Antibody changes against a SpoIIAA-like protein

The antibody covers a mostly helical surface and a neighbouring strand on a SpoIIAA-like protein from Boseongicola. All structures and effects here are predictions, and none rests on a binding measurement.

Target sequence: MFTLDCDAGGFVRLNIGGKIDEAEMKAGLEEFLKIVQAADKTDFLYTIKDFEFPALQAIAVEFGYLPRLFASLPKIGKVAVVADQVWLRKAADIEGMLIPGLTIETFPPDAEDDAKAWLTGTA

Starting antibody Fv: VH: QVQLQESGPGLVKPSQTLSLTCTVSGYSITSRYYYNWIRQHPGKGLEWIGYIEGEYDDKYNPSLKSRVTISRDTSKNQFSLKLSSVTAADTAVYYCARYYKGDNYWGQGTLVTVSS VL: DVVMTQSPLSLPVTLGQPASISCRSSQSFNELLPGLLLEWFQQRPGQSPRLLIYGGSGRASGVPDRFSGSGSGTDFTLKISRVEAEDVGVYYCYQPTESSETFGQGTKLEIK

This is the structural model for those sequences.
């Protein structure tokens, strides 16, 4: 699953779960880029549940989008990651430390309200 | 500054429960850091036992999971290790630690000997 | 379980010379950012361990720039460009994963 929803709080919810196939990866990345290009800066709430590594075909799709994703970094605001798997939260935190201009905070599943508070500037 | 200090008995008899406490100062253990227990057997390397993530999640080494519990006492800013049914193979220096996102805080370690 | 295998286990080095320690993981974890979760620790004689490298290549606070980490897939390396007397100790690689969090066996660095 790789879907996006606009939240009334002024951020985009990005829902990720299970094993993303090639078609889901392409559709999700196109929608992500559409949303990011439509605004000066977009904040995201990632919700990740039961993630499994995608097949090579889906990873290859993501690889083809990397230049466009990297070019979009200046339009990405805060990223809150709510994930059930600890290794994903640790990976996202390190990514935020290593990529200049990317602001990531991670939260366990029962802390989604804390994630929303952080996104809206009440953290 | 953040400091961690282990405390507990240095000698435990076989079949009993090993119990250690880590006192944290300078930072709340309810925060979203990973508060670990690690041990080091005599002349051997490091073995991760488990951690707590503030007030949210716990994770345990699968090889020890049936015998280990990590608990927290937020009023004292402490987290504790209990390891049940110990044998001589559980003799080690026990460390509490918080090491994450470039941060690095370890206790001094405490030797626990399991002997009759 | 992920197994972390270090080489060499004993590393005698002359002062001022470079040193290199290898670590191999039994499983690859992140194809786009290899070593994202890999860490290196140093334990000096009689002391607690300390974090040297996080995220495969990031130096922890207070770690000299003569220490560097690199690697891809399952193969990782810690390098010391010029060994100093204070570098004596045991070095561990470490990888936290969903199923386990595992230290390597350790590499003992000694001055010849």
């Amino acid at each position: 699953m790789f879907t996006l929803d606009c939240d009334a709080g002024g951020f985009v919810r990005l829902n990720i779960g299970g094993k993303i196939d090639e078609a889901e990866m392409k559709a999700g990345l196109e929608e992500f880029l559409k949303i990011v290009q439509a605004a000066d800066k977009t904040d995201f709430l990632y919700t990740i549940k039961d993630f499994e590594f995608p097949a090579l075909q889906a990873i290859a799709v993501e690889f083809g989008y990397l230049p466009r994703l990297f070019a979009s970094l200046p339009k990405i605001g805060k990223v809150a990651v709510v994930a059930d798997q600890v290794w994903l939260r640790k990976a996202a935190d390190i990514e935020g430390m290593l990529i200049p201009g990317l602001t990531i905070e991670t939260f366990p599943p029962d802390a989604e309200d804390d994630a929303k508070a952080w996104l809206t500037g009440t953290a | 500054q953040v400091q961690l200090q282990e405390s507990g008995p240095g000698l435990v008899k076989p079949s009993q429960t090993l119990s250690l406490t880590c006192t944290v100062s300078g930072y709340s253990i309810t925060s979203r850091y990973y508060y670990n227990w690690i041990r080091q057997h005599p002349g051997k390397g490091l073995e991760w036992i488990g951690y707590i993530e503030g007030e949210y999640d716990d994770k345990y080494n699968p090889s020890l999971k049936s015998r280990v519990t990590i608990s927290r006492d937020t009023s004292k800013n402490q987290f504790s290790l209990k390891l049940s049914s110990v044998t001589a193979a559980d003799t080690a220096v026990y460390y509490c630690a918080r090491y994450y996102k470039g941060d690095n805080y370890w206790g001094q370690g405490t030797l626990v000997t399991v002997s009759s | 379980d992920v197994v972390m295998t270090q080489s060499p286990l004993s590393l005698p080095v002359t002062l001022g010379q470079p040193a290199s320690i290898s670590c191999r993981s039994s499983q690859s974890f992140n194809e786009l950012l290899p070593g994202l979760l890999l860490e290196w620790f140093q334990q000096r004689p009689g002391q607690s361990p300390r974090l040297l490298i996080y995220g495969g290549s990031g130096r922890a606070s207070g770690v000299p720039d003569r220490f560097s980490g690199s690697g891809s897939g399952t193969d990782f390396t810690l390098k010391i460009s010029r060994v100093e007397a204070e570098d004596v100790g045991v070095y561990y690689c470490y990888q936290p994963t969903e199923s386990s969090e595992t230290f390597g066996q350790g590499t003992k660095l000694e001055i010849k």

Numbering is sequential along each chain. Antibody residues are labelled heavy-chain or light-chain, and unlabelled residues are the target's. Each design is made from the running best and compared with it.

Q: Light-chain P34, in CDR-L1, has no steady target contact. What does P34→F do?

A: Predicted affinity rises, making this the running best. The phenylalanine also lacks steady contact, but light-chain L33 now meets F53, while light-chain P96 leaves K90. Removing proline may let the loop settle differently.

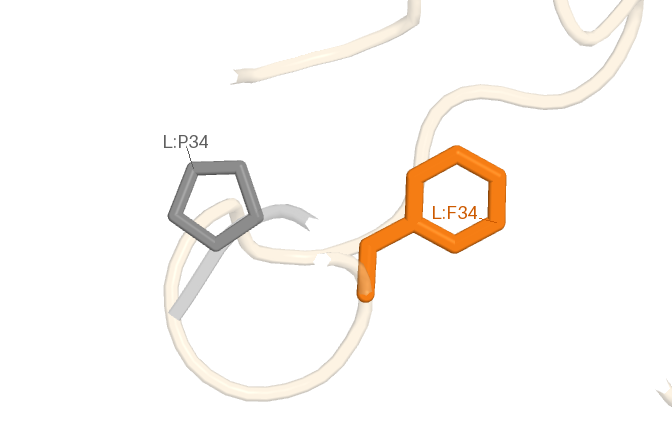
Light-chain P34→F, with the old binder laid onto the new pose, the old side chain gray and the new orange; target residues, blue in close-ups, are too distant to draw. In every panel, a dashed line is a polar contact in that particular model; the description keeps to bonds found in a majority of the models.

Q: Heavy-chain Y56 lies against P108, D110 and A111, heavy-chain Y99 against K90, and light-chain E98 hydrogen-bonds to W87. What follows from heavy-chain Y56→G and Y99→E with light-chain E98→K?

A: Predicted affinity holds level, so the running best stands. The glutamate forms a salt bridge with K90, but the glycine loses contact and the lysine only grazes the target. Gains and losses may cancel.

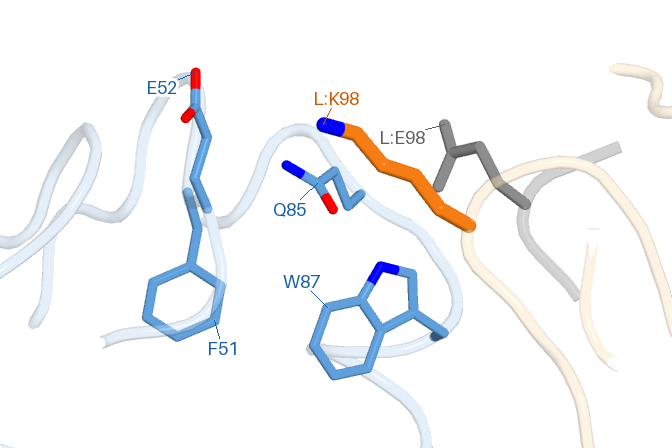
Light-chain E98→K with target F51, E52, Q85 and W87.

Q: Heavy-chain Y34 touches V86 and K90, light-chain L37 touches W87, K90 and A91, and light-chain E101 pairs with K90. What about heavy-chain Y34→D with light-chain L37→M and E101→Q?

A: Predicted affinity falls sharply, and the design is dropped. No reliable complex emerges. Disturbing so much around K90 may be the cause.

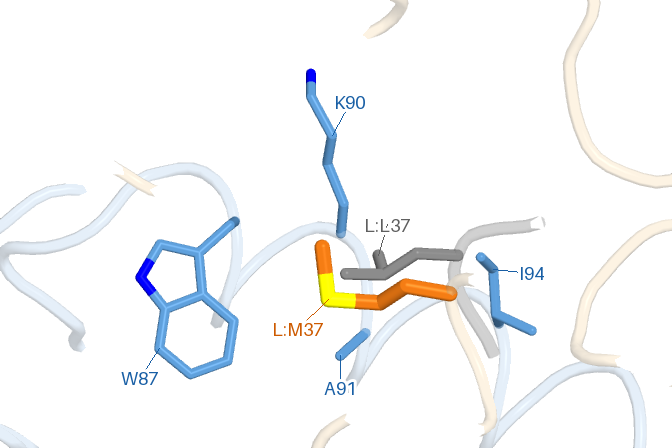
Light-chain L37→M with target W87, K90, A91 and I94.

Q: In CDR-H3, heavy-chain Y99 rests on K90 and heavy-chain G102 brushes I94. How do Y99→E and G102→S fare?

A: The running best gains both, as predicted affinity rises. The glutamate pairs with K90 and the serine meets M97. Opposite charge probably suits the lysine, though neither change is tested alone.

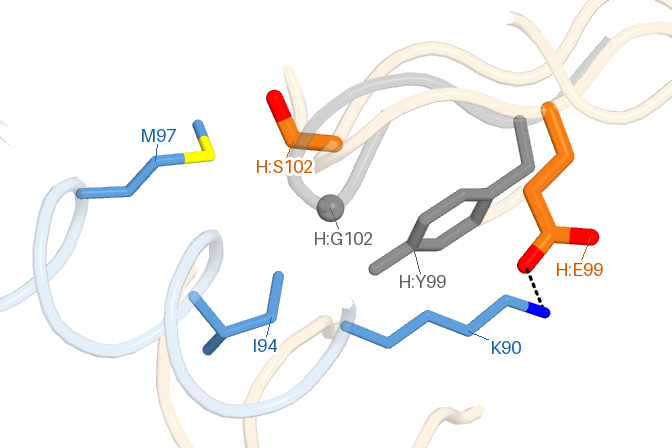
Heavy-chain Y99→E and G102→S with target K90, I94 and M97.

Q: Heavy-chain Y34 sits on V86 and K90, and light-chain T97 grazes W87. What do heavy-chain Y34→D and light-chain T97→M do?

A: Predicted affinity falls, so neither is kept. The methionine nestles against F53 and W87, but the aspartate scarcely reaches V86 or K90. Losing the ring may outweigh the new packing.

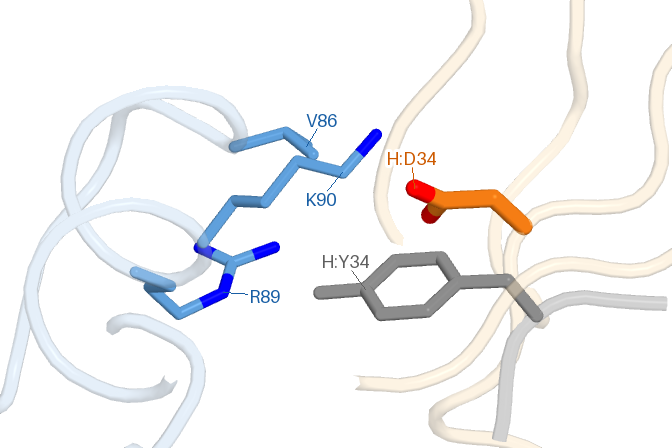
Heavy-chain Y34→D with target V86, R89 and K90.

Q: Heavy-chain Y34 covers V86 and K90, heavy-chain Y51 touches V86, and light-chain G55 skims I94 and L98. What about heavy-chain Y34→L and Y51→N with light-chain G55→R?

A: A steep fall in predicted affinity rules this out. The complex cannot be placed confidently. Rings vanish from V86 and a bulky charge arrives beside hydrophobic residues, and either could hurt.

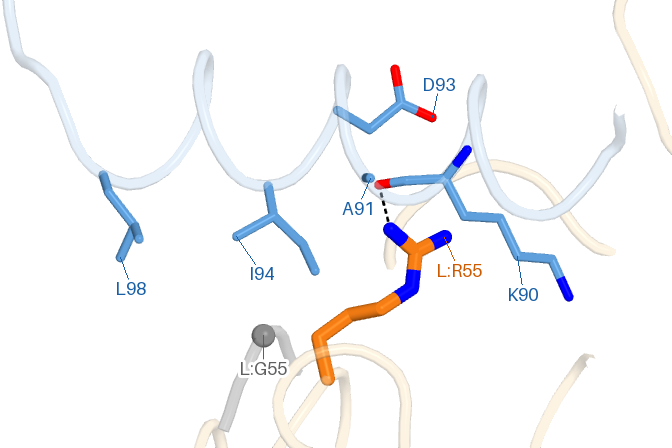
Light-chain G55→R with target K90, A91, D93, I94 and L98.

Q: Heavy-chain Y51 touches V86, light-chain L32 has no steady partner, and light-chain L36 meets A91, I94 and E95. What comes of heavy-chain Y51→R with light-chain L32→P and L36→P?

A: Predicted affinity is about unchanged, and the running best stays. Light-chain P32 reaches I59, E62 and L66, while light-chain P36 loses contact. The arginine still touches V86 but nears the like charge of K90. These effects may balance.

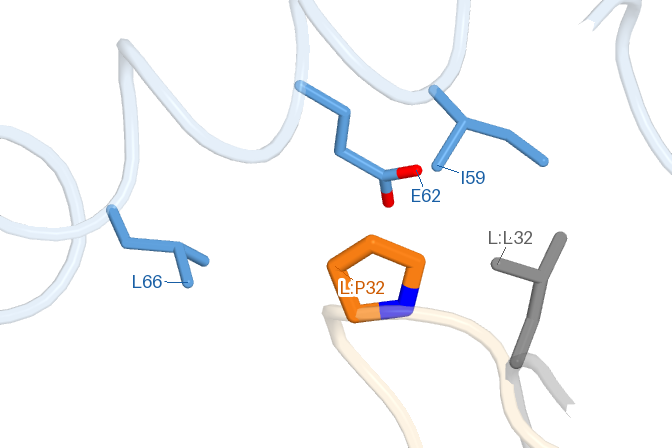
Light-chain L32→P with target I59, E62 and L66, the old binder laid onto the new pose.

Q: Heavy-chain Y34 lies on V86 and K90, light-chain G35 lacks steady contact, and light-chain P96 brushes K90. How does heavy-chain Y34→F do with light-chain G35→S and P96→S?

A: Predicted affinity rises, and all three carry forward. Contacts stay the same and do not explain the gain, though the ring appears to manage without its hydroxyl.

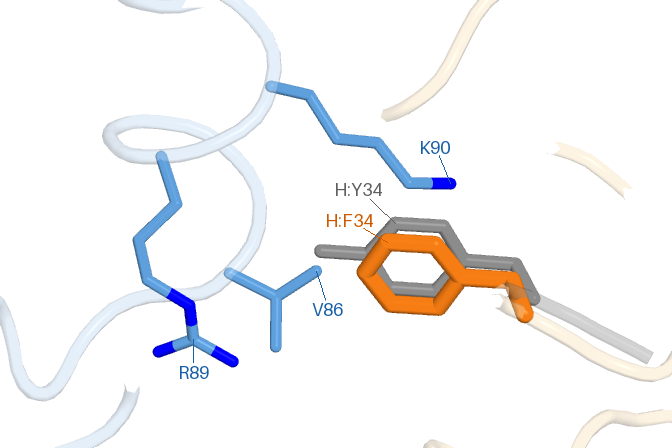
Heavy-chain Y34→F with target V86, R89 and K90.

Q: Light-chain E31 has no steady target partner. What does E31→G do?

A: Predicted affinity hardly moves, and the change is not kept. The glycine is equally detached, although light-chain E98 gains a hydrogen bond to Q85. This side chain seems to matter little.

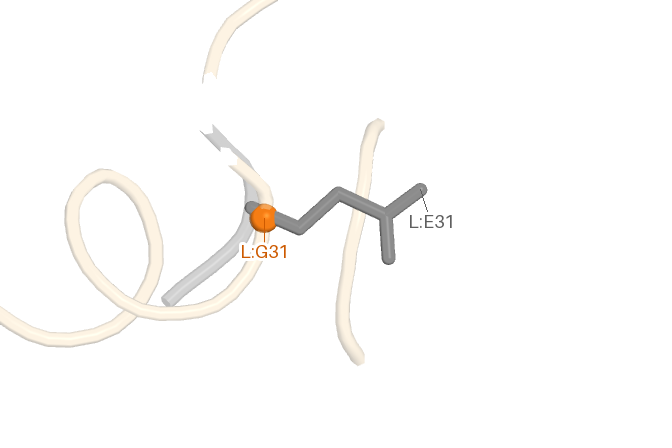
Light-chain E31→G, with no target residue near enough to draw.

Q: Light-chain N30 touches F53, light-chain G55 skims I94 and L98, and light-chain G58 grazes L98. What about N30→V, G55→S and G58→I?

A: The running best stands, because predicted affinity falls. The isoleucine settles on L98 and the serine still only skims, while the valine leaves F53. Heavy-chain K101 also loses its salt bridge to E105, so the losses may dominate.

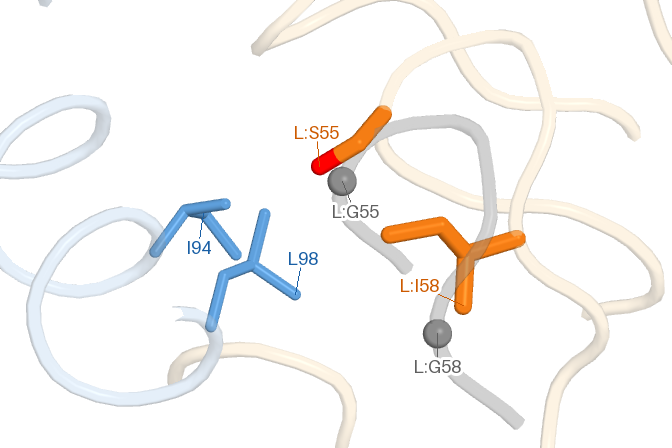
Light-chain G55→S and G58→I with target I94 and L98.

Q: Heavy-chain Y51 brushes V86 and K90. Heavy-chain K101 touches D93 and M97 and bonds to E105 and the I104 backbone. Light-chain Y54, in the framework, covers I94, M97 and L98. What do heavy-chain Y51→N and K101→L with light-chain Y54→L do?

A: Predicted affinity falls a long way, and none is retained. The asparagine has no steady contact, heavy-chain L101 packs but cannot make the lysine's polar bonds, and light-chain L54 keeps only M97. Lost charge pairing and reduced coverage are plausible causes.

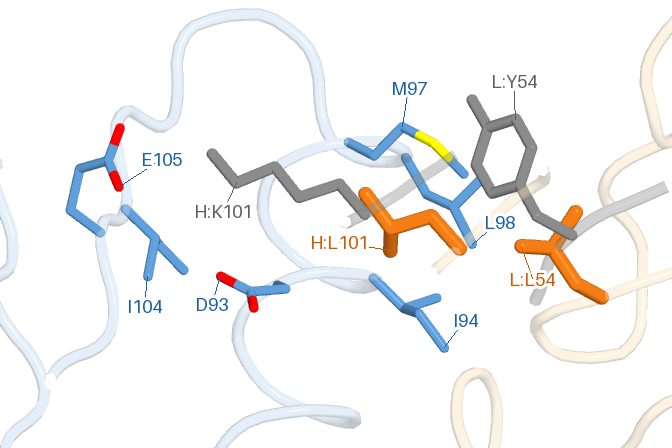
Heavy-chain K101→L and light-chain Y54→L with target D93, I94, M97, L98, I104 and E105.

Q: Heavy-chain Y56 rests on P108, P109 and D110, heavy-chain S102 on M97, and light-chain L36 on A91 and E95. How do heavy-chain Y56→A and S102→P fare with light-chain L36→Y?

A: There is a large fall in predicted affinity, so they are discarded. The alanine loses contact, the proline keeps M97, and the tyrosine merely grazes I94. Earlier designs lost those same side chains at heavy-chain 56 and light-chain 36 without a net cost, so strain from the proline or the bulky tyrosine may contribute.

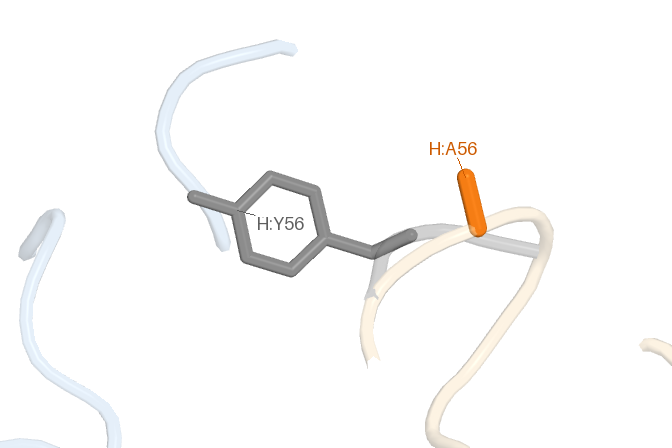
Heavy-chain Y56→A, the old binder laid onto the new pose, with no target residue near enough to draw.

Q: Heavy-chain S31 and D57 lack steady contacts, and heavy-chain Y100 hydrogen-bonds to E105. What follows from S31→Y, D57→G and Y100→R?

A: Predicted affinity rises, and this becomes the running best. The tyrosine lies against F107, P108 and A111 and hydrogen-bonds to D114, while the glycine stays detached. The arginine forms salt bridges with D93 and E105 and hydrogen-bonds to T106, backbone included. Both added packing and matched charge probably help.

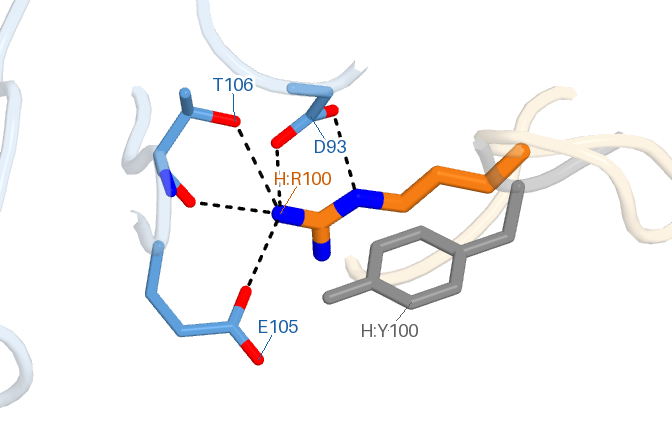
Heavy-chain Y100→R with target D93, E105 and T106.

Q: Heavy-chain Y56 touches P108 and D110, heavy-chain R100 engages D93, E105 and T106, and light-chain Y54 covers I94, M97 and L98. What about heavy-chain Y56→N and R100→T with light-chain Y54→M?

A: Predicted affinity falls steeply, leaving the running best in place. The asparagine keeps only P108, the methionine misses L98, and heavy-chain Y31 loses much of its hold. The short, neutral threonine has no steady contact, probably a major cost.

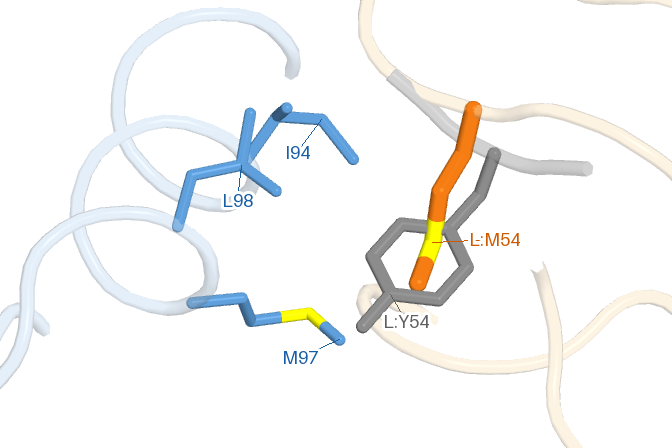
Light-chain Y54→M with target I94, M97 and L98.

Q: Heavy-chain Y31 meets F107, P108, A111 and D114, heavy-chain Y51 brushes V86 and K90, and heavy-chain R100 bonds to D93, E105 and T106. What do Y31→F, Y51→Q and R100→I do?

A: They are set aside after a sharp fall in predicted affinity. The glutamine hydrogen-bonds to K90, but the phenylalanine and isoleucine lose contact. The hydroxyl and positive charge may have anchored this edge.

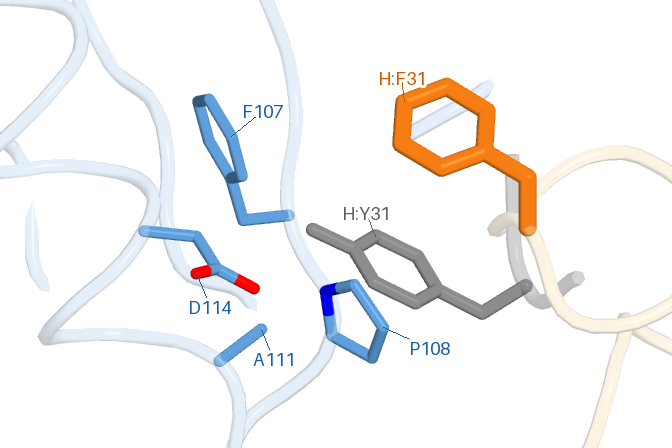
Heavy-chain Y31→F with target F107, P108, A111 and D114.

Q: Light-chain G55, in CDR-L2, skims I94 and L98. What does G55→S do alone?

A: Predicted affinity falls, so glycine stays. The serine touches the target just as lightly, but light-chain Y54 loses I94 and heavy-chain S102 loses M97. Even a small side chain may displace its neighbours, which would also fit the earlier serine and arginine designs.

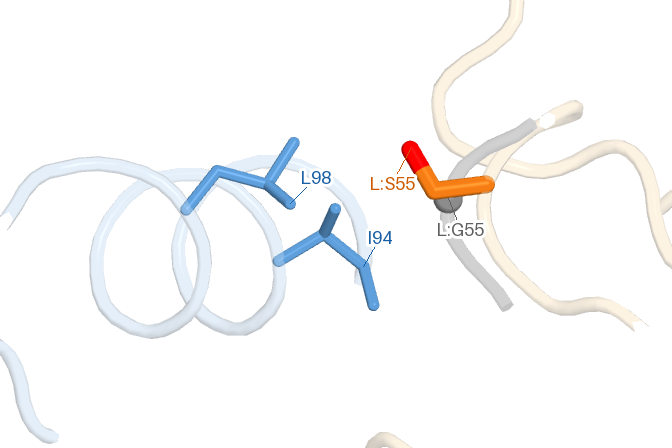
Light-chain G55→S with target I94 and L98.

Q: Heavy-chain R32 grazes T106 and F107, heavy-chain F34 sits on V86 and K90, and light-chain Y54 covers I94, M97 and L98. How do heavy-chain R32→V and F34→E fare with light-chain Y54→W?

A: Predicted affinity falls heavily, and the running best remains. No dependable complex is modelled. Charge beside V86 or an oversized ring near I94 could be responsible.

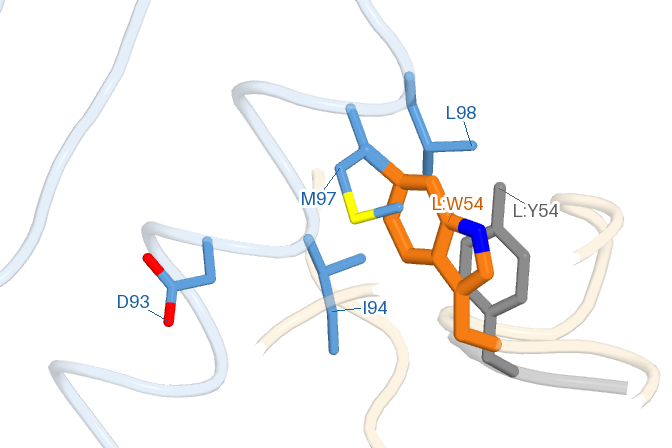
Light-chain Y54→W with target D93, I94, M97 and L98.

The overall best carries heavy-chain S31→Y, Y34→F, D57→G, Y99→E, Y100→R and G102→S, with light-chain P34→F, G35→S and P96→S. Its predicted affinity is far above the starting design's, and its interface is confidently modelled.

Final antibody Fv: VH: QVQLQESGPGLVKPSQTLSLTCTVSGYSITYRYFYNWIRQHPGKGLEWIGYIEGEYGDKYNPSLKSRVTISRDTSKNQFSLKLSSVTAADTAVYYCARERKSDNYWGQGTLVTVSS VL: DVVMTQSPLSLPVTLGQPASISCRSSQSFNELLFSLLLEWFQQRPGQSPRLLIYGGSGRASGVPDRFSGSGSGTDFTLKISRVEAEDVGVYYCYQSTESSETFGQGTKLEIK

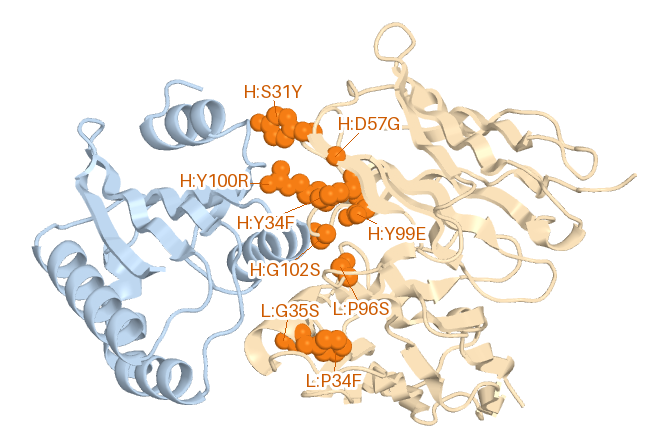
The whole final complex, target pale blue and binder pale orange, with side chains that differ from the start as orange spheres.

The predictions favor matched charges around hydrophobic packing, though most evidence comes from combined changes. Acidic heavy-chain E53 faces R89, while heavy-chain E99 and light-chain E101 face K90. Long, basic heavy-chain R100 and K101 suit D93 and E105. Aromatic rings fit at heavy-chain 34 over V86 and K90, at heavy-chain 31 with a hydroxyl for D114, and at light-chain 54, where tyrosine covers I94, M97 and L98. Light-chain leucines 32, 33, 36 and 37 cover hydrophobic residues including F53, F63, W87 and A91.

The predictions argue against non-aromatic residues at heavy-chain 34, uncharged replacements for heavy-chain R100 or K101, replacing light-chain Y54, and adding a side chain at light-chain G55.